Client: What is the starting design, and how does it sit? The target is an HTH-type transcriptional regulator from Halobacteriales, possibly just one domain.

Target: MERSAEVYGLNRSYGRLYGILYFQDDPVSLDELTDRSGYAKSTVSTAMKKLERLHLVHRRSVPGEGKKAFFEAEREFWQVIQELLRHEVKREIDIMTRALDEAEQRLEAAEDERAEQDLEKVRHLERMFGRGERLVNVLTGSSVERLTSLLERLRRE

Starting binder: SIEKKLIKFLIKLFSFFEEIFEDMLEEAKKLGKDAEKKVEELKKKFNQLFIELLAIVIKVFKEEE

Consultant: The binder has two helices. The first runs from the target's Ile93 and Phe129, past Leu84 and Phe77, to Tyr18 and Arg16. The second returns from the target's Phe23, past Trp78, to Leu151. Contacts are mostly hydrophobic, with salt bridges to the target's Arg12 and Arg16. All structures and binding effects here are computed, not measured.

Client: What does I20F do in the first helix?

Consultant: It is predicted to strengthen binding, and becomes the template, the best design so far. Isoleucine touches only the target's Tyr18, while phenylalanine also reaches Tyr14, Gly15, Leu56 and Phe77. The ring probably fills this aromatic pocket more completely.

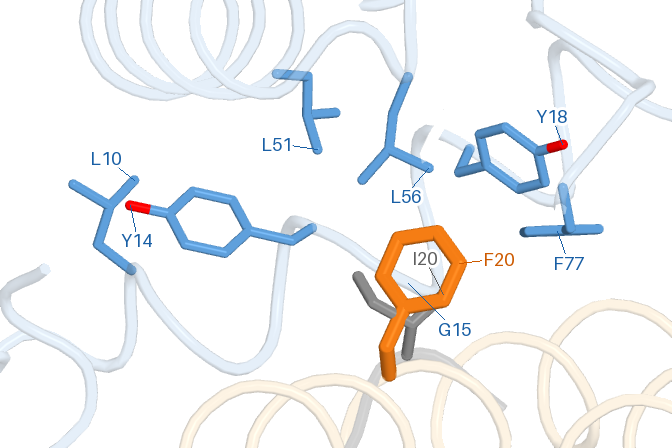
Binder change I20F near the target's Tyr14, Tyr18 and Phe77, with the old side chain gray, the new one orange and target residues blue. Each close-up shows one of several predicted models, with close polar atoms joined by dashes; only those that persist from model to model count as bonds in the text.

Client: And F20M with M24S, a turn apart?

Consultant: That mutant ranks far worse, so the template stays. It has no reliable pose to inspect. The changes remove the ring and shorten the binder's Met24, which lies against the target's Gly15, Tyr18, Gly19 and Tyr22. Either loss could matter.

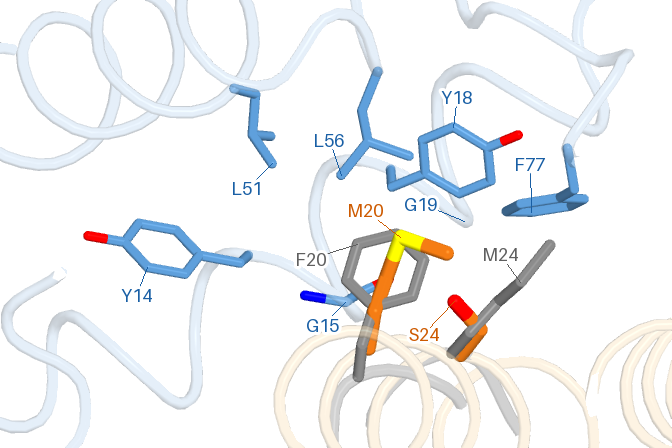
F20M and M24S laid onto the earlier design's pose, near the target's Tyr14, Tyr18 and Gly19.

Client: What about F21L in the first helix with E52I in the second?

Consultant: Predicted affinity is about the same, and neither is kept. Leucine preserves the contact with the target's Phe77. Isoleucine gives up a salt bridge to the target's Arg155 but adds Leu147 alongside Leu151, possibly an even trade.

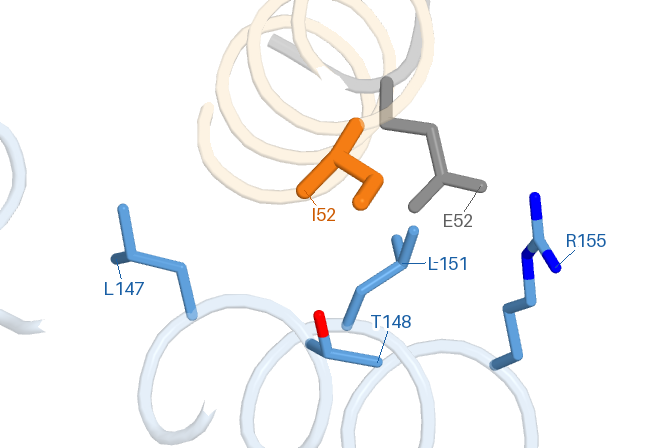
E52I beside the target's Leu147, Leu151 and Arg155.

Client: How does A35L fare, early in the second helix?

Consultant: The modelled interaction gets far weaker, so alanine stays. The binder's Ala35 rests against the target's Phe23, and the mutant cannot be placed with confidence. There may be no room for leucine.

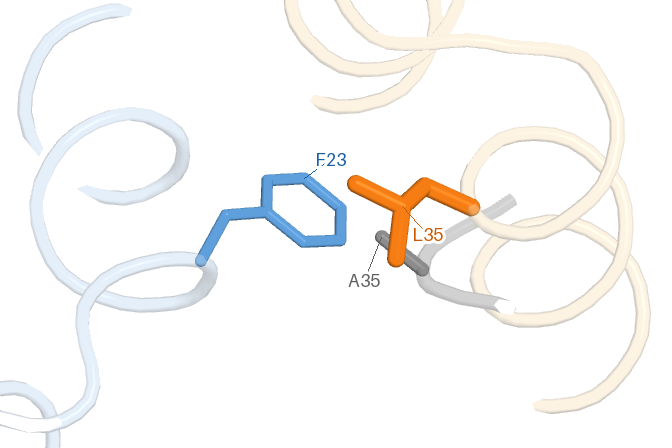
A35L beside the target's Phe23.

Client: What happens with F9W and D23N, both in the first helix?

Consultant: Predicted affinity rises, and both enter the template. Tryptophan keeps phenylalanine's contacts with the target's Leu84, Leu85 and Val89, but not Glu88. Asparagine stays beside the target's Arg12 and Gly15 without aspartate's salt bridge. These contacts don't explain the gain, and neither change can take sole credit.

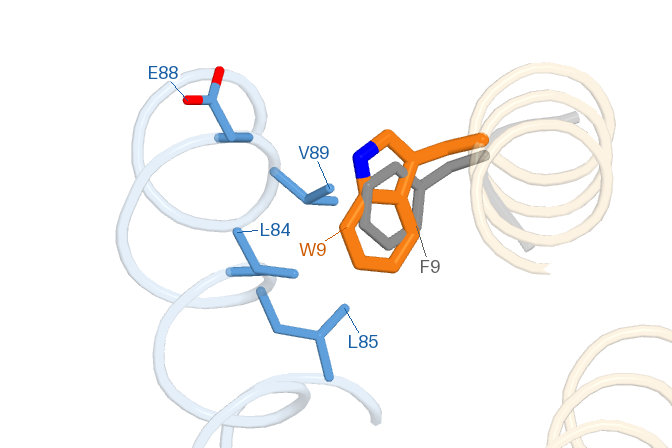
F9W near the target's Leu84, Leu85, Glu88 and Val89.

Client: And I2D with F61I, near the binder's two ends?

Consultant: The pair is predicted to weaken binding and is dropped. Aspartate stays near the target's Met128 and Phe129 but loses Ile93, bringing charge to a hydrophobic patch. Ile61 makes no lasting contact, whereas phenylalanine touches the target's Arg131 and Gly132. Both could contribute.

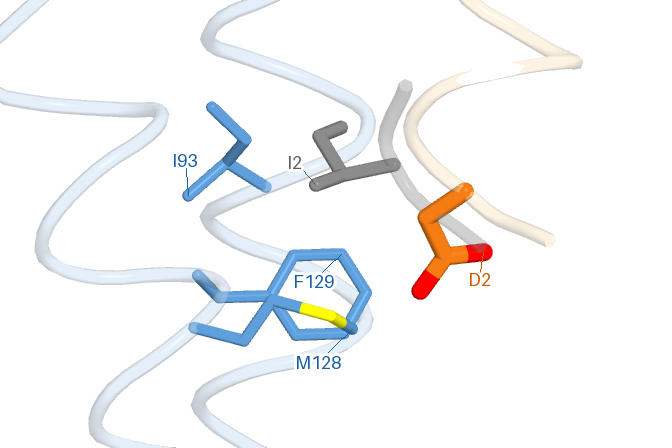
I2D near the target's Ile93, Met128 and Phe129.

Client: What about E27M and V39A, one on each helix?

Consultant: This mutant is predicted to bind far more weakly, so the template stands. Methionine remains against the target's Arg16, Gly19 and Ile20 but cannot form glutamate's salt bridge to Arg16. Alanine hardly reaches the target's Phe23, which valine contacts. This pair alone cannot separate the two losses.

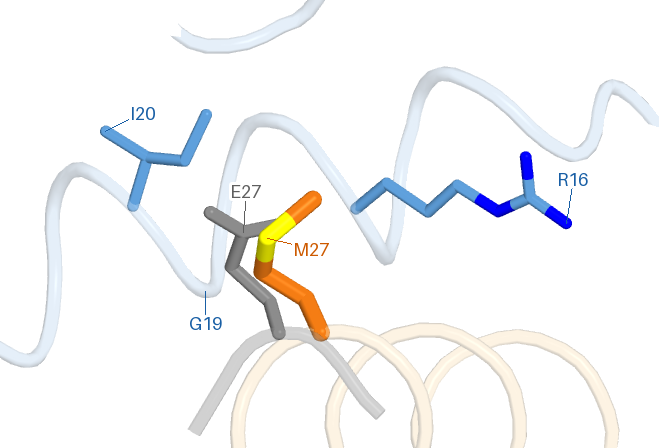
E27M beside the target's Arg16, Gly19 and Ile20.

Client: What does L42D do in the second helix?

Consultant: It ranks about the same and is not adopted. Leucine lies against the target's Tyr22 and Phe77. Aspartate keeps the Phe77 contact and hydrogen-bonds to Tyr22, which may offset the lost hydrophobic surface.

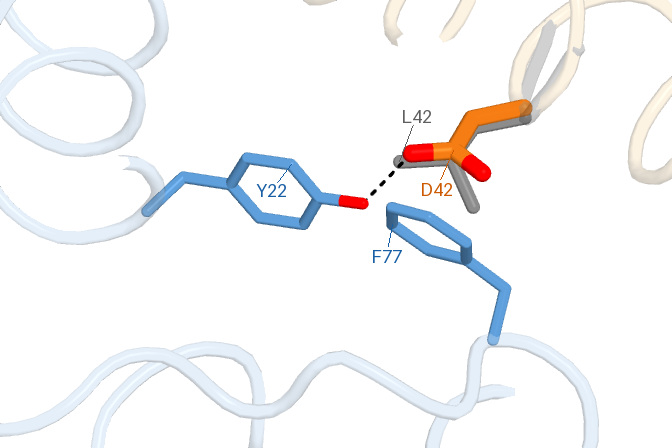
L42D beside the target's Tyr22 and Phe77.

Client: And F21A, back in the first helix?

Consultant: Predicted affinity falls sharply, so phenylalanine stays. The ring normally meets the target's Phe77, and with alanine no dependable pose emerges. Since leucine is tolerated in the earlier pair, the position probably needs hydrophobic bulk more than aromaticity.

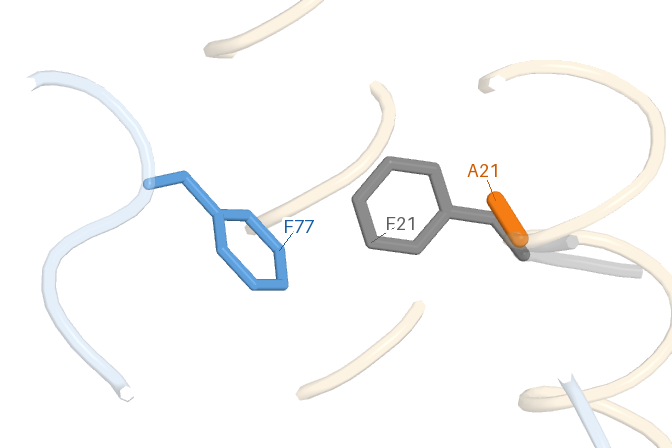
F21A beside the target's Phe77.

Client: How about I2V with F21I?

Consultant: It ranks far worse and is set aside. Its placement is too uncertain to give contacts. Valine offers less to the target's Ile93, Met128 and Phe129. Isoleucine, branching close to the backbone, may fit Phe77 less well than leucine, but neither change is isolated.

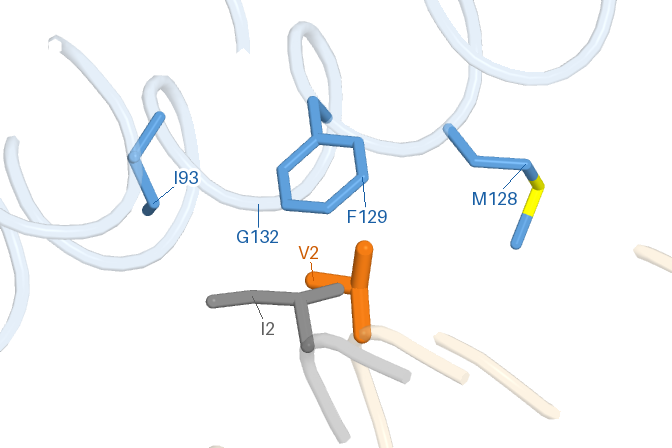
I2V near the target's Ile93, Met128 and Phe129.

Client: What do L49Q and E52L do in the second helix?

Consultant: The modelled interaction gets stronger, and both join the template. Glutamine keeps the contact with the target's Trp78 and exchanges Ile81 for Val144. Glutamate at 52 touches only the target's Leu151, while leucine adds Val144 and Leu147. A nonpolar side chain plausibly suits that patch, though the earlier mutant with isoleucine there shows no gain, so the credit stays with the pair.

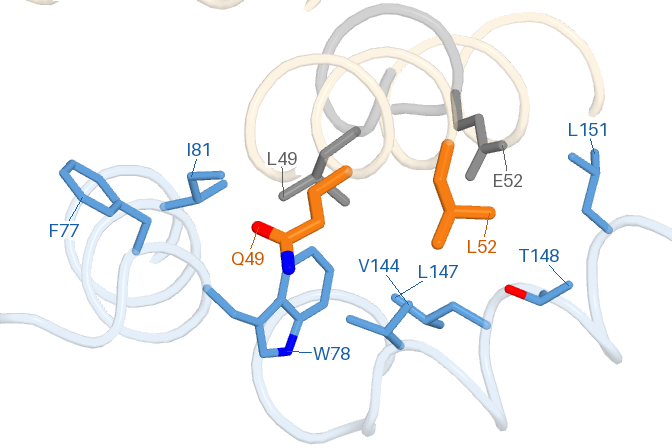
L49Q and E52L near the target's Trp78, Val144, Leu147 and Leu151.

Client: And F20M with A28V, both in the first helix?

Consultant: This mutant is predicted to bind more weakly and is not kept. Methionine holds the target's Tyr18, Leu56 and Phe77 but loses Tyr14 and Gly15. Valine touches the target's Gly19 as well as alanine's partner, Phe23. Poorer filling of the pocket fits both Met20 mutants, though crowding by valine is also possible.

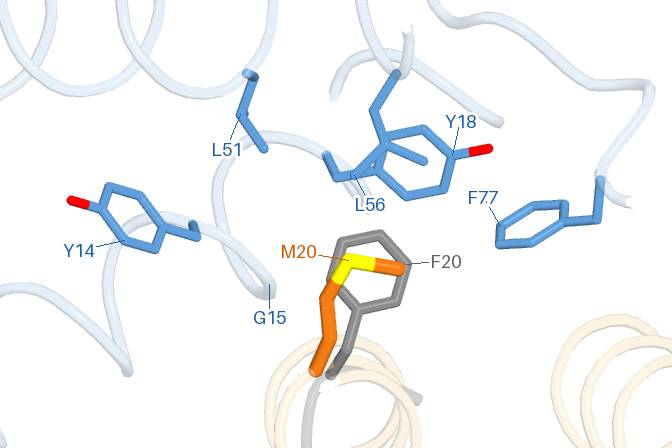
F20M near the target's Tyr14, Gly15, Tyr18 and Phe77.

Client: What about E27V alone?

Consultant: Predicted affinity is essentially unchanged, and glutamate stays. Valine contacts the target's Arg16, Gly19 and Ile20 with no salt bridge, so that bridge looks dispensable. This casts suspicion on V39A in the earlier pair, although methionine at 27 could have its own cost.

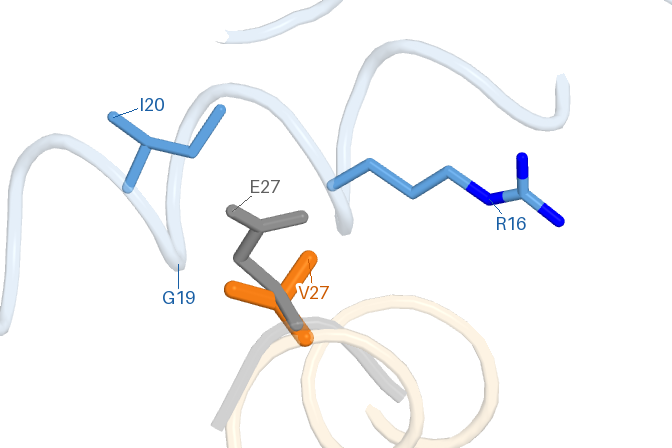
E27V beside the target's Arg16, Gly19 and Ile20.

Client: And I2M with Q49H?

Consultant: The modelled interaction is about as strong, and the template is unchanged. Methionine meets the target's Ile93 and Phe129, just as isoleucine does. Histidine keeps the target's Trp78 and swaps Val144 for Ile81, apparently a comparable fit.

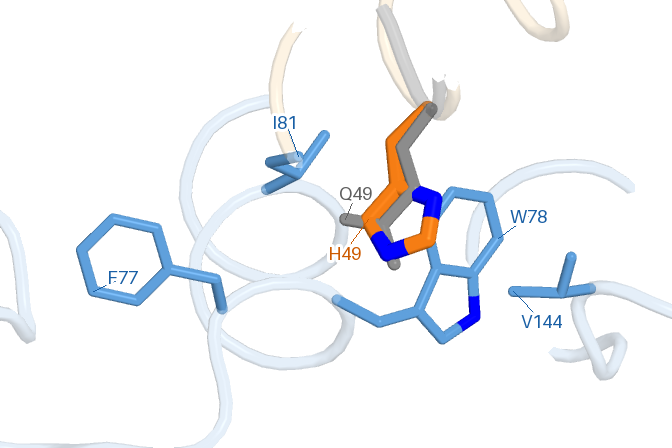
Q49H near the target's Trp78, Ile81 and Val144.

Client: How do Q49M and I56L fare in the second helix?

Consultant: They rank about level with the template and are not carried forward. Methionine makes the same swap as histidine, suggesting a tolerant position. Leucine at 56 keeps the target's Leu147 and Leu151 and trades Leu139 for Leu150, so its surroundings remain hydrophobic.

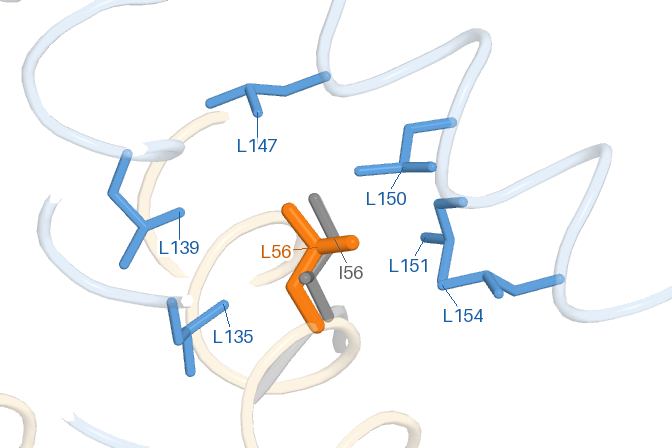
I56L near the target's Leu139, Leu147, Leu150 and Leu151.

Client: What if I56L comes with W9Y?

Consultant: Predicted binding holds steady, and neither is adopted. Tyrosine keeps tryptophan's current contacts with the target's Leu84, Leu85 and Glu88 and adds a hydrogen bond to the Leu84 backbone. Leucine at 56 gains the target's Leu150, this time retaining Leu139. Extra contacts need not mean a better prediction.

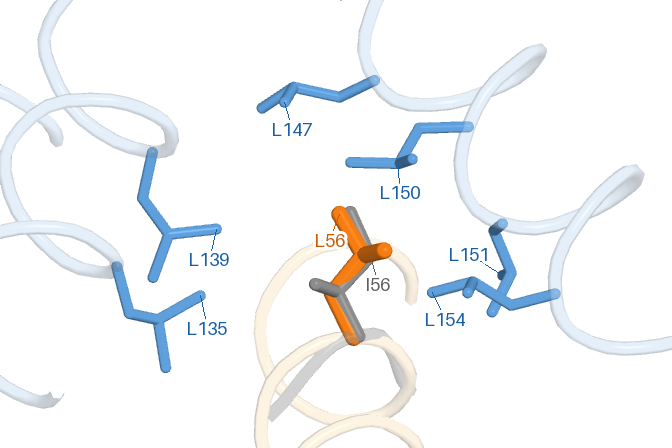
I56L among the target's Leu135, Leu139, Leu150 and Leu151.

Client: And I2F with F46V, one on each helix?

Consultant: The mutant is predicted to bind more tightly and becomes the template. Phenylalanine at 2 keeps the target's Ile93 and Phe129 and adds Val89, Gly132 and Val136. Position 46 shifts from the target's Ile81 to Phe77, while the binder's Phe50 picks up Ile81. Fuller coverage at position 2 is a plausible cause, but the changes are not separated.

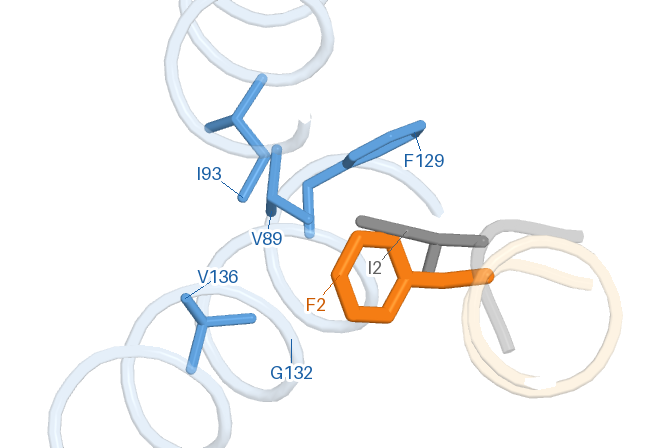
I2F near the target's Val89, Ile93, Phe129, Gly132 and Val136.

Client: What about F20W with M24L?

Consultant: Predicted affinity falls steeply, so both are dropped. Tryptophan keeps phenylalanine's contacts and adds the target's Leu51. Leucine loses the target's Gly15 and Gly19 and gains Phe23. The binder's Phe16 also leaves the target's Tyr14 and Leu54 for Ser4, Ala5 and Tyr8. An oversized ring may displace its neighbours, or leucine may fit poorly against the glycines.

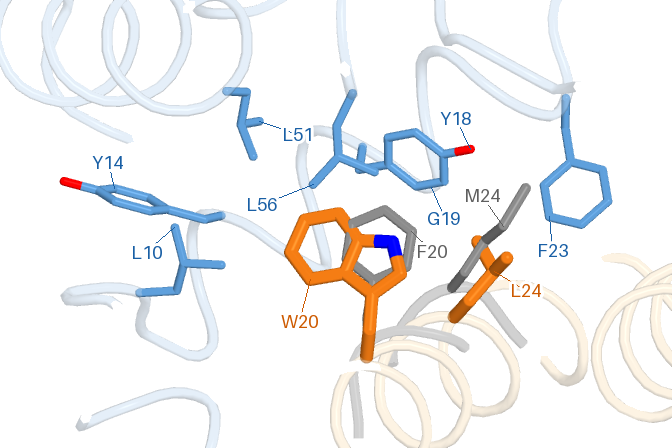
F20W and M24L near the target's Tyr14, Tyr18, Gly19 and Leu51.

Client: Which design is best overall?

Consultant: The one carrying I2F, F9W, I20F, D23N, F46V, L49Q and E52L. It ranks far better than the start, with a confidently predicted interface.

Final binder: SFEKKLIKWLIKLFSFFEEFFENMLEEAKKLGKDAEKKVEELKKKVNQQFILLLAIVIKVFKEEE

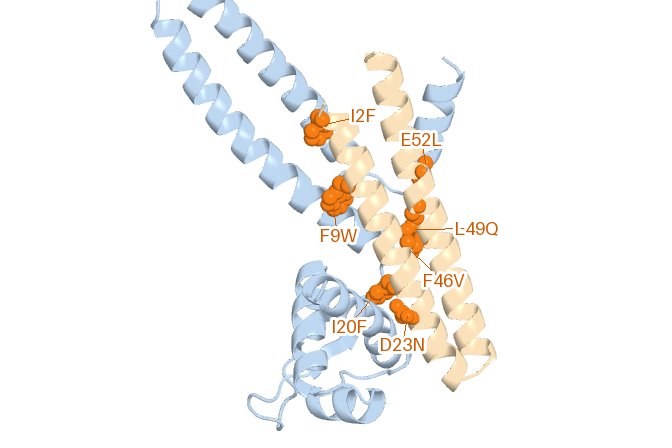
The whole final complex, with the target pale blue, the binder pale orange and side chains that differ from the start as orange spheres.

Client: So what does this target want from a binder?

Consultant: The predictions favor well-fitted hydrophobic side chains along both helices. The clearest case is phenylalanine at binder position 20, in the pocket around the target's Tyr14, Tyr18 and Phe77. Beside it, they favor a bulky residue at 21 against Phe77 and methionine at 24 against Gly15 and Gly19. Against the target's Phe23, they favor a small alanine at 35 and probably valine at 39.

Evidence from paired changes supports phenylalanine at binder position 2 by the target's Ile93 and Phe129, an aromatic at 9 by Leu84, and aliphatic residues at 52 and 56 by Leu147 and Leu151. Binder positions 27, 42 and 49 look more forgiving, and the salt bridges from 23 and 27 seem optional.

The predictions argue against alanine at 21 and leucine at 35. Less certainly, since these come in pairs, they argue against methionine or tryptophan at 20, serine or leucine at 24, alanine at 39, and aspartate or valine at 2.